# Mutating a nanobody against a winged helix-turn-helix protein

The surface covered by the starting nanobody lay on a winged helix-turn-helix domain-containing protein from Sutterella. Phenylalanine, methionine and leucine side chains from its helices and adjoining loops formed a hydrophobic patch, next to an N-terminal segment with exposed backbone groups.

Target sequence: MVDSRPIHLTGTEFKVLATLMRHKDKVLSHEYLLRTVWGPEYVGETHYVRVVIARLRQKLKEVGFNAELIRAVSGIGYVMETAVAKGEPIS

Starting nanobody: QVQLQESGGGLVQAGGSLRLSCAASGSISSFLYVGWYRQAPGKLRELVAAIFINGFAYYADSVKGRFTISRDNAKNTVYLQMNSLKAEDTAVYYCNAQYTTIYTSPSYWGQGTQVTVSS

The predicted pose of the binder on its target:
Amino acid sequence: MVDSRPIHLTGTEFKVLATLMRHKDKVLSHEYLLRTVWGPEYVGETHYVRVVIARLRQKLKEVGFNAELIRAVSGIGYVMETAVAKGEPIS
Amino acid sequence: QVQLQESGGGLVQAGGSLRLSCAASGSISSFLYVGWYRQAPGKLRELVAAIFINGFAYYADSVKGRFTISRDNAKNTVYLQMNSLKAEDTAVYYCNAQYTTIYTSPSYWGQGTQVTVSS
Repeated sequence: MVDSRPIHLTGTEFKVLATLMRHKDKVLSHEYLLRTVWGPEYVGETHYVRVVIARLRQKLKEVGFNAELIRAVSGIGYVMETAVAKGEPIS
Repeated sequence: QVQLQESGGGLVQAGGSLRLSCAASGSISSFLYVGWYRQAPGKLRELVAAIFINGFAYYADSVKGRFTISRDNAKNTVYLQMNSLKAEDTAVYYCNAQYTTIYTSPSYWGQGTQVTVSS
């Protein structure tokens, strides 16, 4: 009937997504995500967060979600927002 | 194995409302999201709205403000309330339940329900 479009998340990708969902509408810092998902020895390794977020965004986009579902807050971190209007700033 | 059954489609005049239901044969409490997709003749299937495991709701720009997605975990059912319907909302609407685990990510689809909006 309808084509299957499975979304396959790695353990790290799932943990990051689950963390953002648990704290919906809150900006989660790079440091918080690193400490929570990777562990305290990874503090400062913000590149790991960026790579995982990029992969998450691509996988969600492939099943039809807007790329803005997970928004970057420049220099701070990431947020998964309740949809109100596209591009609405975080205060 | 989860089976999904859509209902609530039909013929409605522009400006009218319909409520679609997606009833699951098993628990939906562990899904990543349940989404409504639609496909009009000659068009690609598009995601319209989705509700995630934590209750976060997503809407495509074309339906934001007019459609509302919700769920009733006790009934294993997800609803799509469609208000202010337009001719361009005419399509077959499909329910999709997407699960993910560390090892597997099964995806389940319903058979679809037709929505026709007349002028």

All structures and changes in binding were predicted by computer, and none was measured experimentally. Residues are numbered sequentially along each chain rather than by an antibody scheme.

Initially, the binder's CDR1 and CDR2 loops covered target M21 and F65, while CDR3 lay against target P6, I7 and H8. Each step mutated the parent, meaning the best design so far, and was compared with it.

## Step 1: Y33N+N54A+Y58K+S105N

Y33N+N54A+Y58K+S105N ranked lower than the starting design and was dropped. No reliable pose emerged. Both replaced tyrosines had rested on target F65, so lost aromatic packing was a plausible cause, though no mutation was isolated.

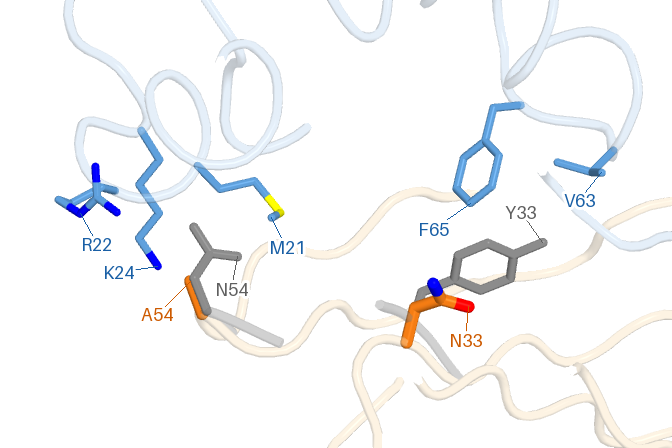
N54A and Y33N, overlaid on the parent's pose near target M21 and F65, with old side chains gray, new ones orange and target residues blue. The close-ups each come from a single predicted structure, whose polar contacts are dashed; the text counts only contacts that most of the models share.

## Step 2: Y33F+N54Y+Q98Y+T101G

Y33F+N54Y+Q98Y+T101G ranked higher and became the parent. Binder F33 kept target F65, binder Y98 kept target I7, and both gained target V63, which probably buried more nonpolar surface. Binder Y54 traded a hydrogen bond to the target M21 backbone for one to R22. Binder G101 made no consistent contact.

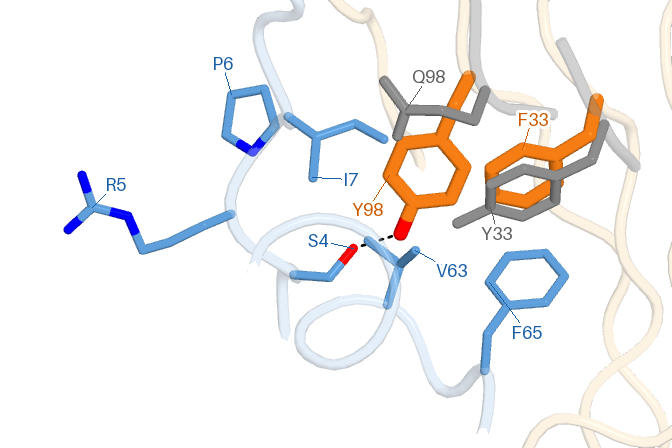
Q98Y and Y33F beside target I7, V63 and F65.

## Step 3: F33L+A50V+F52Y+Y58N

F33L+A50V+F52Y+Y58N was expected to be a far weaker binder and was discarded. Every replaced residue had touched target F65, so remodelling them together may have spoiled the fit around that ring. The variant could not be placed with confidence.

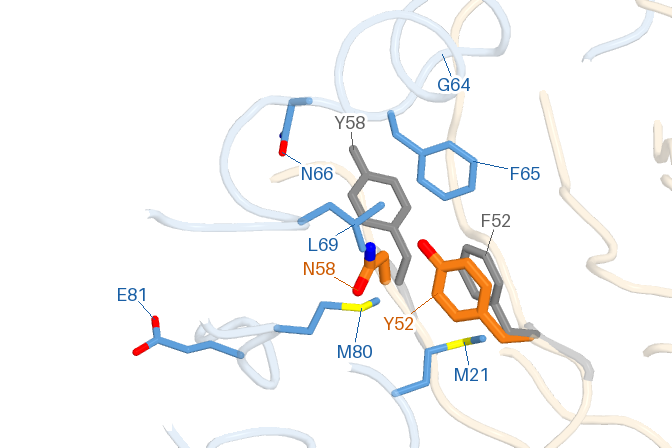
Y58N and F52Y, overlaid on the parent's pose near target M21, F65 and N66.

## Step 4: Y98Q

The reversion Y98Q ranked far lower, so the tyrosine stayed. Its ring had lain against target I7 and V63, nonpolar side chains that a flexible, polar glutamine presumably covered less well. The new pose was too uncertain to confirm this.

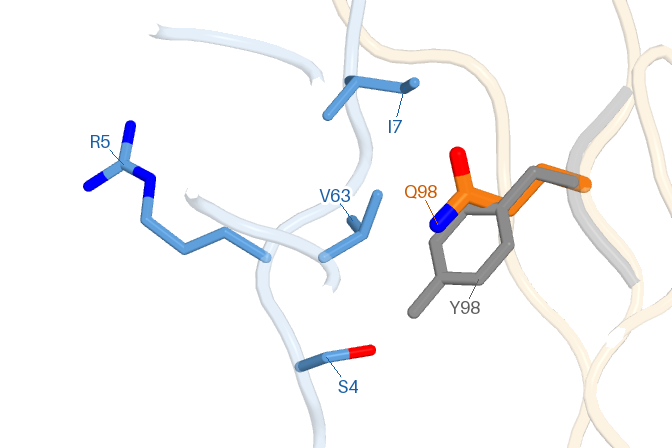
Y98Q, overlaid on the parent's pose near target I7 and V63.

## Step 5: I53L+Y58L

With I53L+Y58L, the design ranked far lower and the parent stood. Binder I53 had touched target F14, while binder Y58 had covered target F65 and hydrogen-bonded to the N66 backbone. A leucine side chain cannot form that bond, but without a dependable pose the cause remained open.

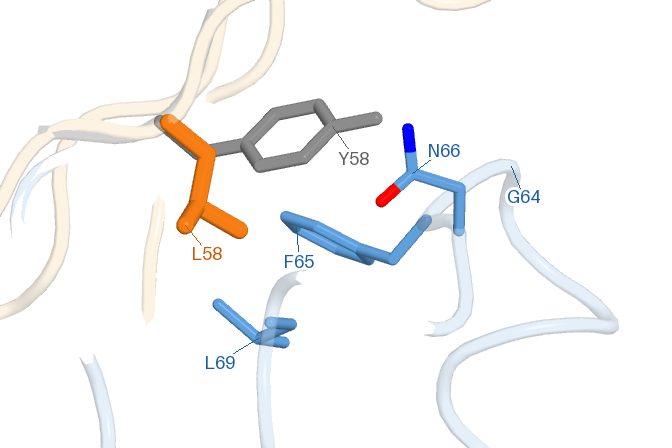
Y58L, overlaid on the parent's pose near target F65 and N66.

## Step 6: Y103G+S105R

Y103G+S105R was expected to be a stronger binder and was carried forward. Binder Y103 had only grazed target H8, whereas the glycine hydrogen-bonded to it through its backbone, perhaps helped by greater flexibility. Binder position 105 stayed marginal to target P6, and binder L32 gained target I7.

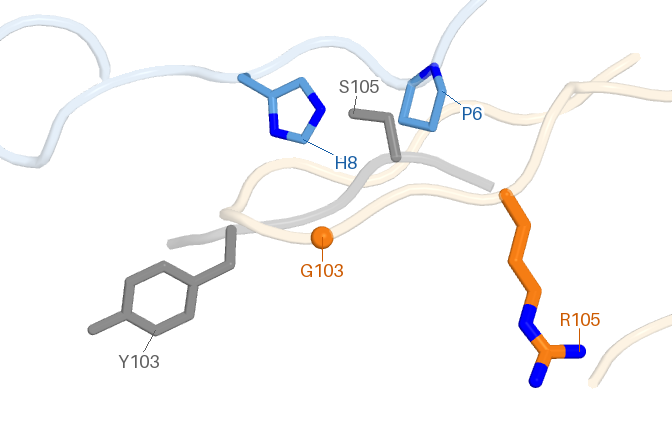
S105R and Y103G near target P6 and H8, with the old binder overlaid on the new pose.

## Step 7: Y58N

Y58N alone ranked far higher and gave the next parent. The tyrosine had contacted target F65, N66 and L69. The asparagine kept L69 and hydrogen-bonded to the backbone of target E81 and T82, a natural role for a short amide. The pose shifted, bringing binder Q3, F31 and Y37 against target M1, S4 and I90, respectively. This wider footprint probably contributed, and the loss in step 3 appeared to depend on the accompanying mutations.

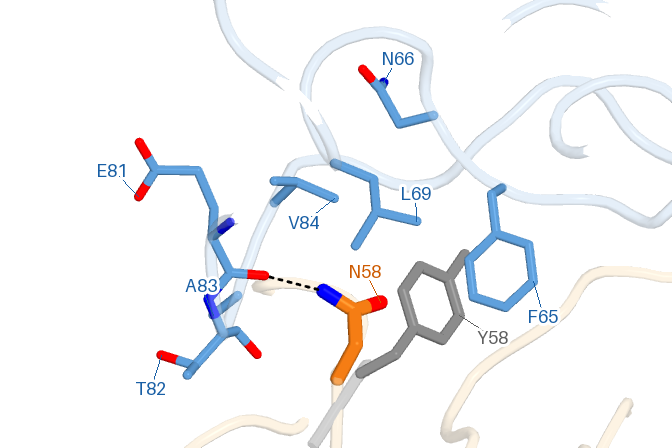
Y58N among target F65, L69, E81 and T82.

## Step 8: Y99N

Y99N ranked lower and was not kept. Its backbone still paired with target R5 and I7, but the ring's packing along target S4, R5 and P6 disappeared, as did the backbone bond between binder G101 and target I7. This segment apparently benefited from side-chain cover as well as backbone pairing.

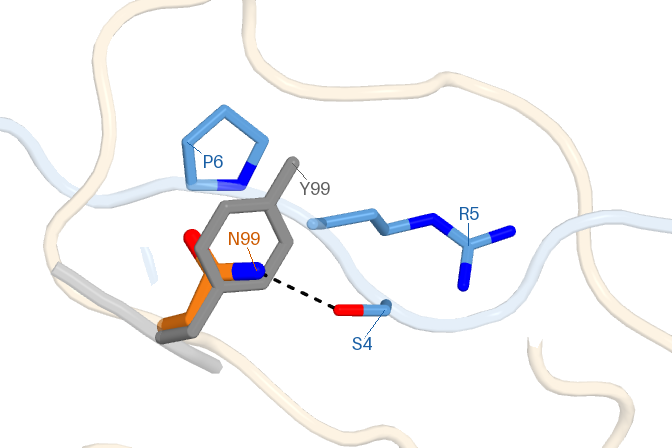
Y99N beside target S4, R5 and P6.

## Step 9: I53F

A far weaker binder was predicted for I53F, which was set aside. The isoleucine had only brushed target M21, whereas the phenylalanine settled against both F14 and M21. Elsewhere, some contacts formed, but binder N96 and R105 lost their packing on target R5, and binder Q3 left target M1. Those losses may have outweighed the local gain.

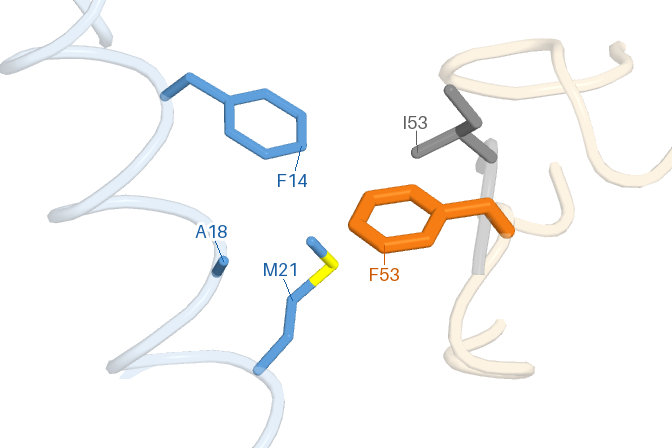
I53F beside target F14, A18 and M21.

## Step 10: Y59F+Y98W+R105F+Y108M

Y59F+Y98W+R105F+Y108M ranked far lower and was discarded. In a shifted pose, binder positions 98, 105 and 108 all lost target R5, and binder F59 lacked the tyrosine's backbone pairing with target T82 and V84. Both ends of the target seemed less well held, though no single mutation could be blamed.

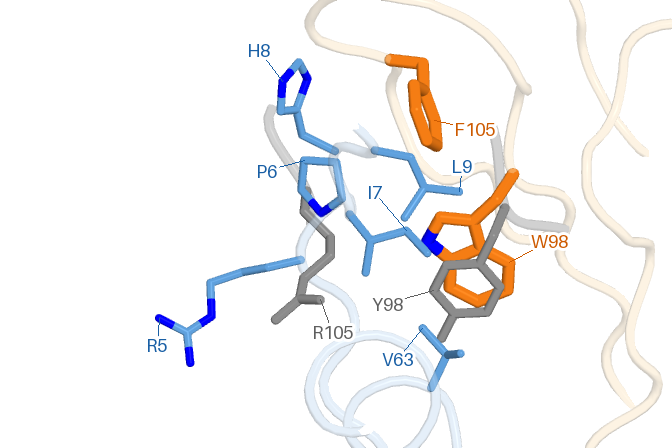
Y98W and R105F near target R5, I7 and V63.

## Step 11: I53F+Y54N+R105S

I53F+Y54N+R105S ranked higher and replaced the parent. Binder F53 again reached target F14 and M21, while the smaller binder N54 kept M21 and released R22. This time the packing on target R5 survived, including that from binder position 105, and binder Y108 gained target V2. The contrast with step 9 suggested that the phenylalanine needed one or both reversions to be accommodated.

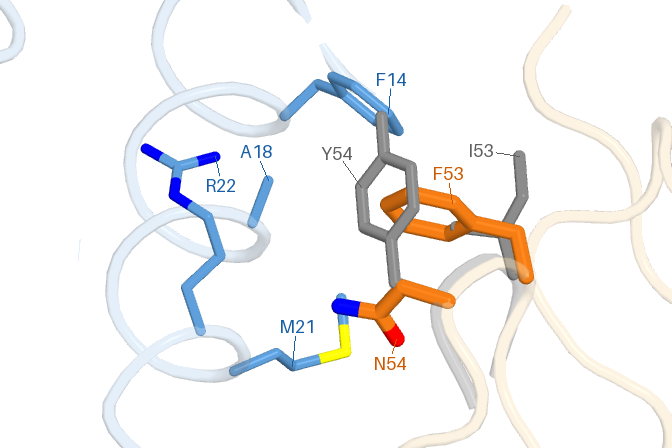
Y54N and I53F beside target F14, M21 and R22.

## Step 12: F33Y+Y98Q+G101T

Restoring starting residues through F33Y+Y98Q+G101T ranked far lower, leaving the parent in place. Binder Y33 kept target V63 and F65, but binder Q98 lost packing on target R5 and V63, and binder T101 lost the backbone pairing with target I7. The pose moved, and the binder's N-terminus lost contacts with target D3 and S4.

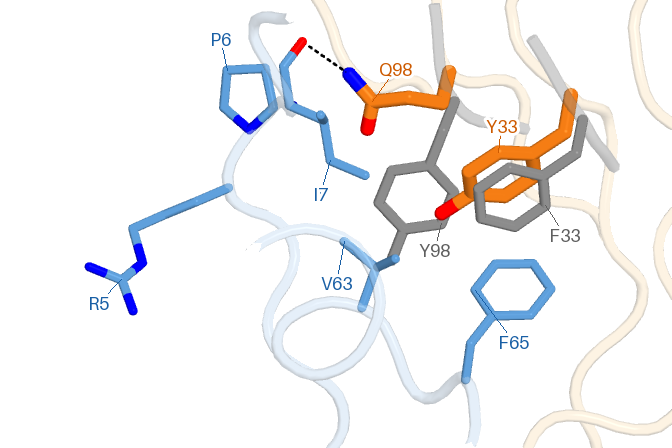
Y98Q and F33Y near target R5, I7, V63 and F65.

## Step 13: F56L+G101Y

F56L+G101Y was expected to bind far more weakly and was dropped. Binder L56 kept target M21 and K24 but exchanged M80 and T82 for V84 as the pose shifted. Binder Y101 lost the glycine's backbone pairing with target I7, as threonine had, hinting that a side chain fitted poorly there.

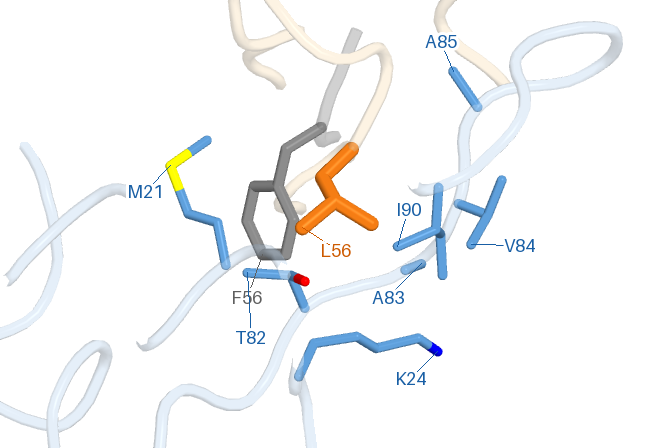
F56L among target M21, K24, T82 and V84.

## Step 14: N58Y+Y99S

N58Y+Y99S ranked lower and was not adopted. Binder Y58 returned to target F65 and N66, giving up the hydrogen bonds to E81 and T82. Binder S99 kept its backbone pairing but no longer covered target S4, R5 and P6. Steps 7 and 8 suggested that either change could have been costly.

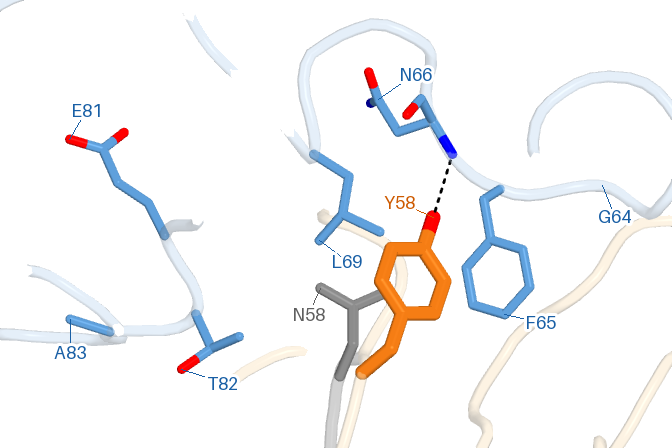
N58Y near target F65, N66, E81 and T82.

## Step 15: Y59I+Y99P+T104S

The parent also outlasted Y59I+Y99P+T104S, which ranked far lower. Proline has no backbone NH to donate, consistent with binder P99 losing the pairing with target R5 and I7. In the altered pose, binder I59 also lacked the bonds to target T82 and V84. Binder position 104 had little contact before or after.

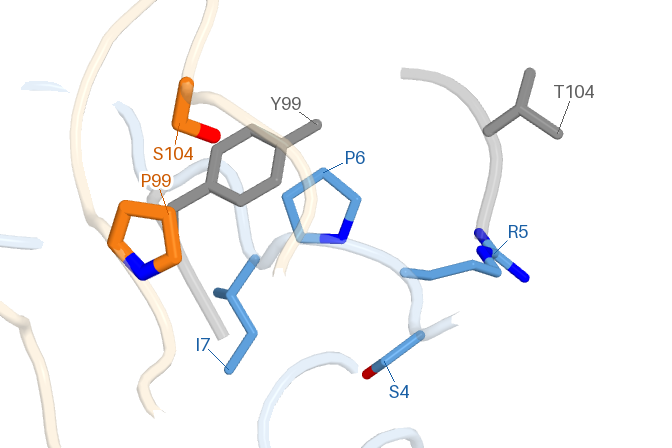
Y99P and T104S near target R5, P6 and I7.

## Step 16: Y98F

Y98F ranked about level with the parent, which was retained. Phenylalanine met target R5, I7 and V63 just as tyrosine had, implying that the ring mattered and the hydroxyl added little.

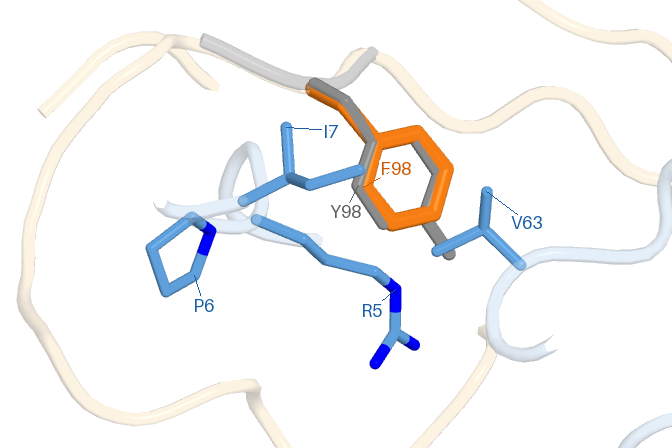
Y98F beside target R5, I7 and V63.

## Step 17: S105W+P106L

Far weaker binding was predicted for S105W+P106L, and it was discarded. Both original residues had contacted target R5, the proline also through a backbone hydrogen bond. The tryptophan lay on target I7 instead, and the leucine only skimmed target P6. The bulkier pair may have reshaped the loop around R5.

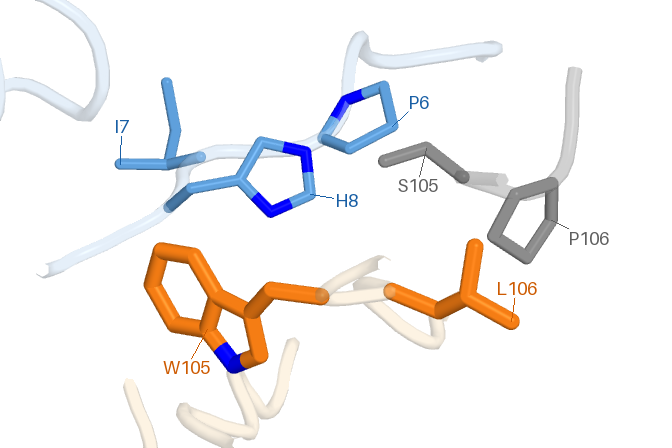
P106L and S105W near target P6, I7 and H8, with the old binder overlaid on the new pose.

## Step 18: F56W+N58T+N96W

F56W+N58T+N96W ranked far lower and was set aside. Binder F56 had fitted among target M21, K24, M80 and T82, while binder N58 had bonded to the target backbone and binder N96 to target R5. Crowding or lost hydrogen bonds could have been responsible, but no trustworthy pose was available to tell.

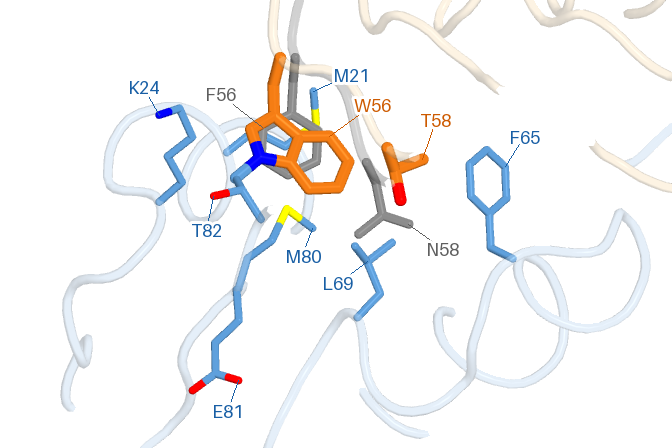
F56W and N58T, overlaid on the parent's pose near target M21, M80, E81 and T82.

## Step 19: F33Y+Y98Q

F33Y+Y98Q ranked far lower and was not kept. Binder Y33 held the same partners, while binder Q98 hydrogen-bonded to the backbone of target R5 and I7 but left V63, and the pose shifted. Together with step 4, this pointed to the missing ring at position 98, for which new polar contacts apparently did not compensate.

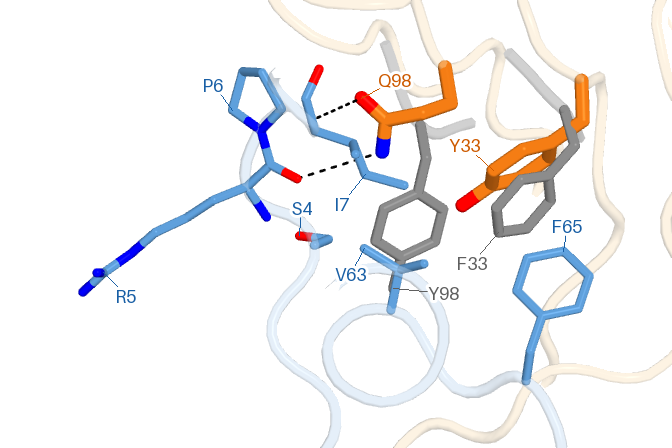
Y98Q and F33Y beside target R5, I7, V63 and F65.

## The resulting design

The best design came from step 11 and ranked far higher than the start, differing from it by Y33F+I53F+Y58N+Q98Y+T101G+Y103G. Its interface was predicted with confidence.

Final sequence: QVQLQESGGGLVQAGGSLRLSCAASGSISSFLFVGWYRQAPGKLRELVAAIFFNGFANYADSVKGRFTISRDNAKNTVYLQMNSLKAEDTAVYYCNAYYTGIGTSPSYWGQGTQVTVSS

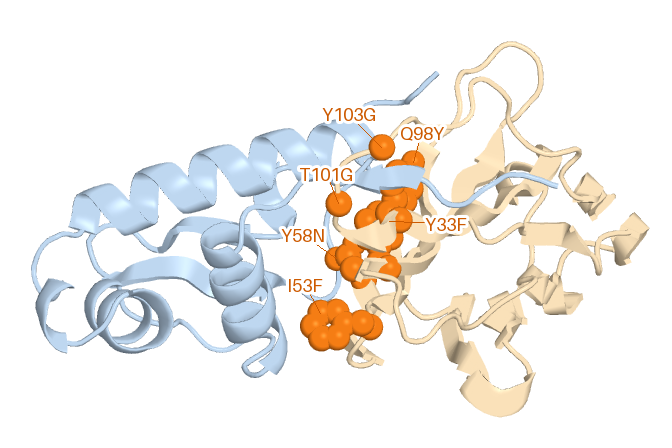
The final complex, with the target pale blue, the binder pale orange and side chains that differ from the start as orange spheres.

## What the target wanted from a binder

The predictions favored a binder that covered the hydrophobic patch and paired with the backbone of both terminal segments. Single mutations gave the clearest preferences: tyrosine or phenylalanine at binder position 98 against target R5, I7 and V63; tyrosine at 99 along target S4 to P6; and asparagine at 58 for the backbone of target E81 and T82.

Combined mutations gave less direct support for binder F33 over target V63 and F65, binder F56 beside target M21 and M80, and glycines at binder positions 101 and 103. Binder F53 was favored only alongside N54 and S105.

The predictions disfavored replacing the rings at binder positions 98 and 99 with smaller polar residues. They also went against combinations that put proline at 99, added bulk to CDR3 around target R5, or remodelled several neighbors of target F65 at once. A gain in local packing was no guarantee of a higher rank when contacts with the target's N-terminal segment were lost.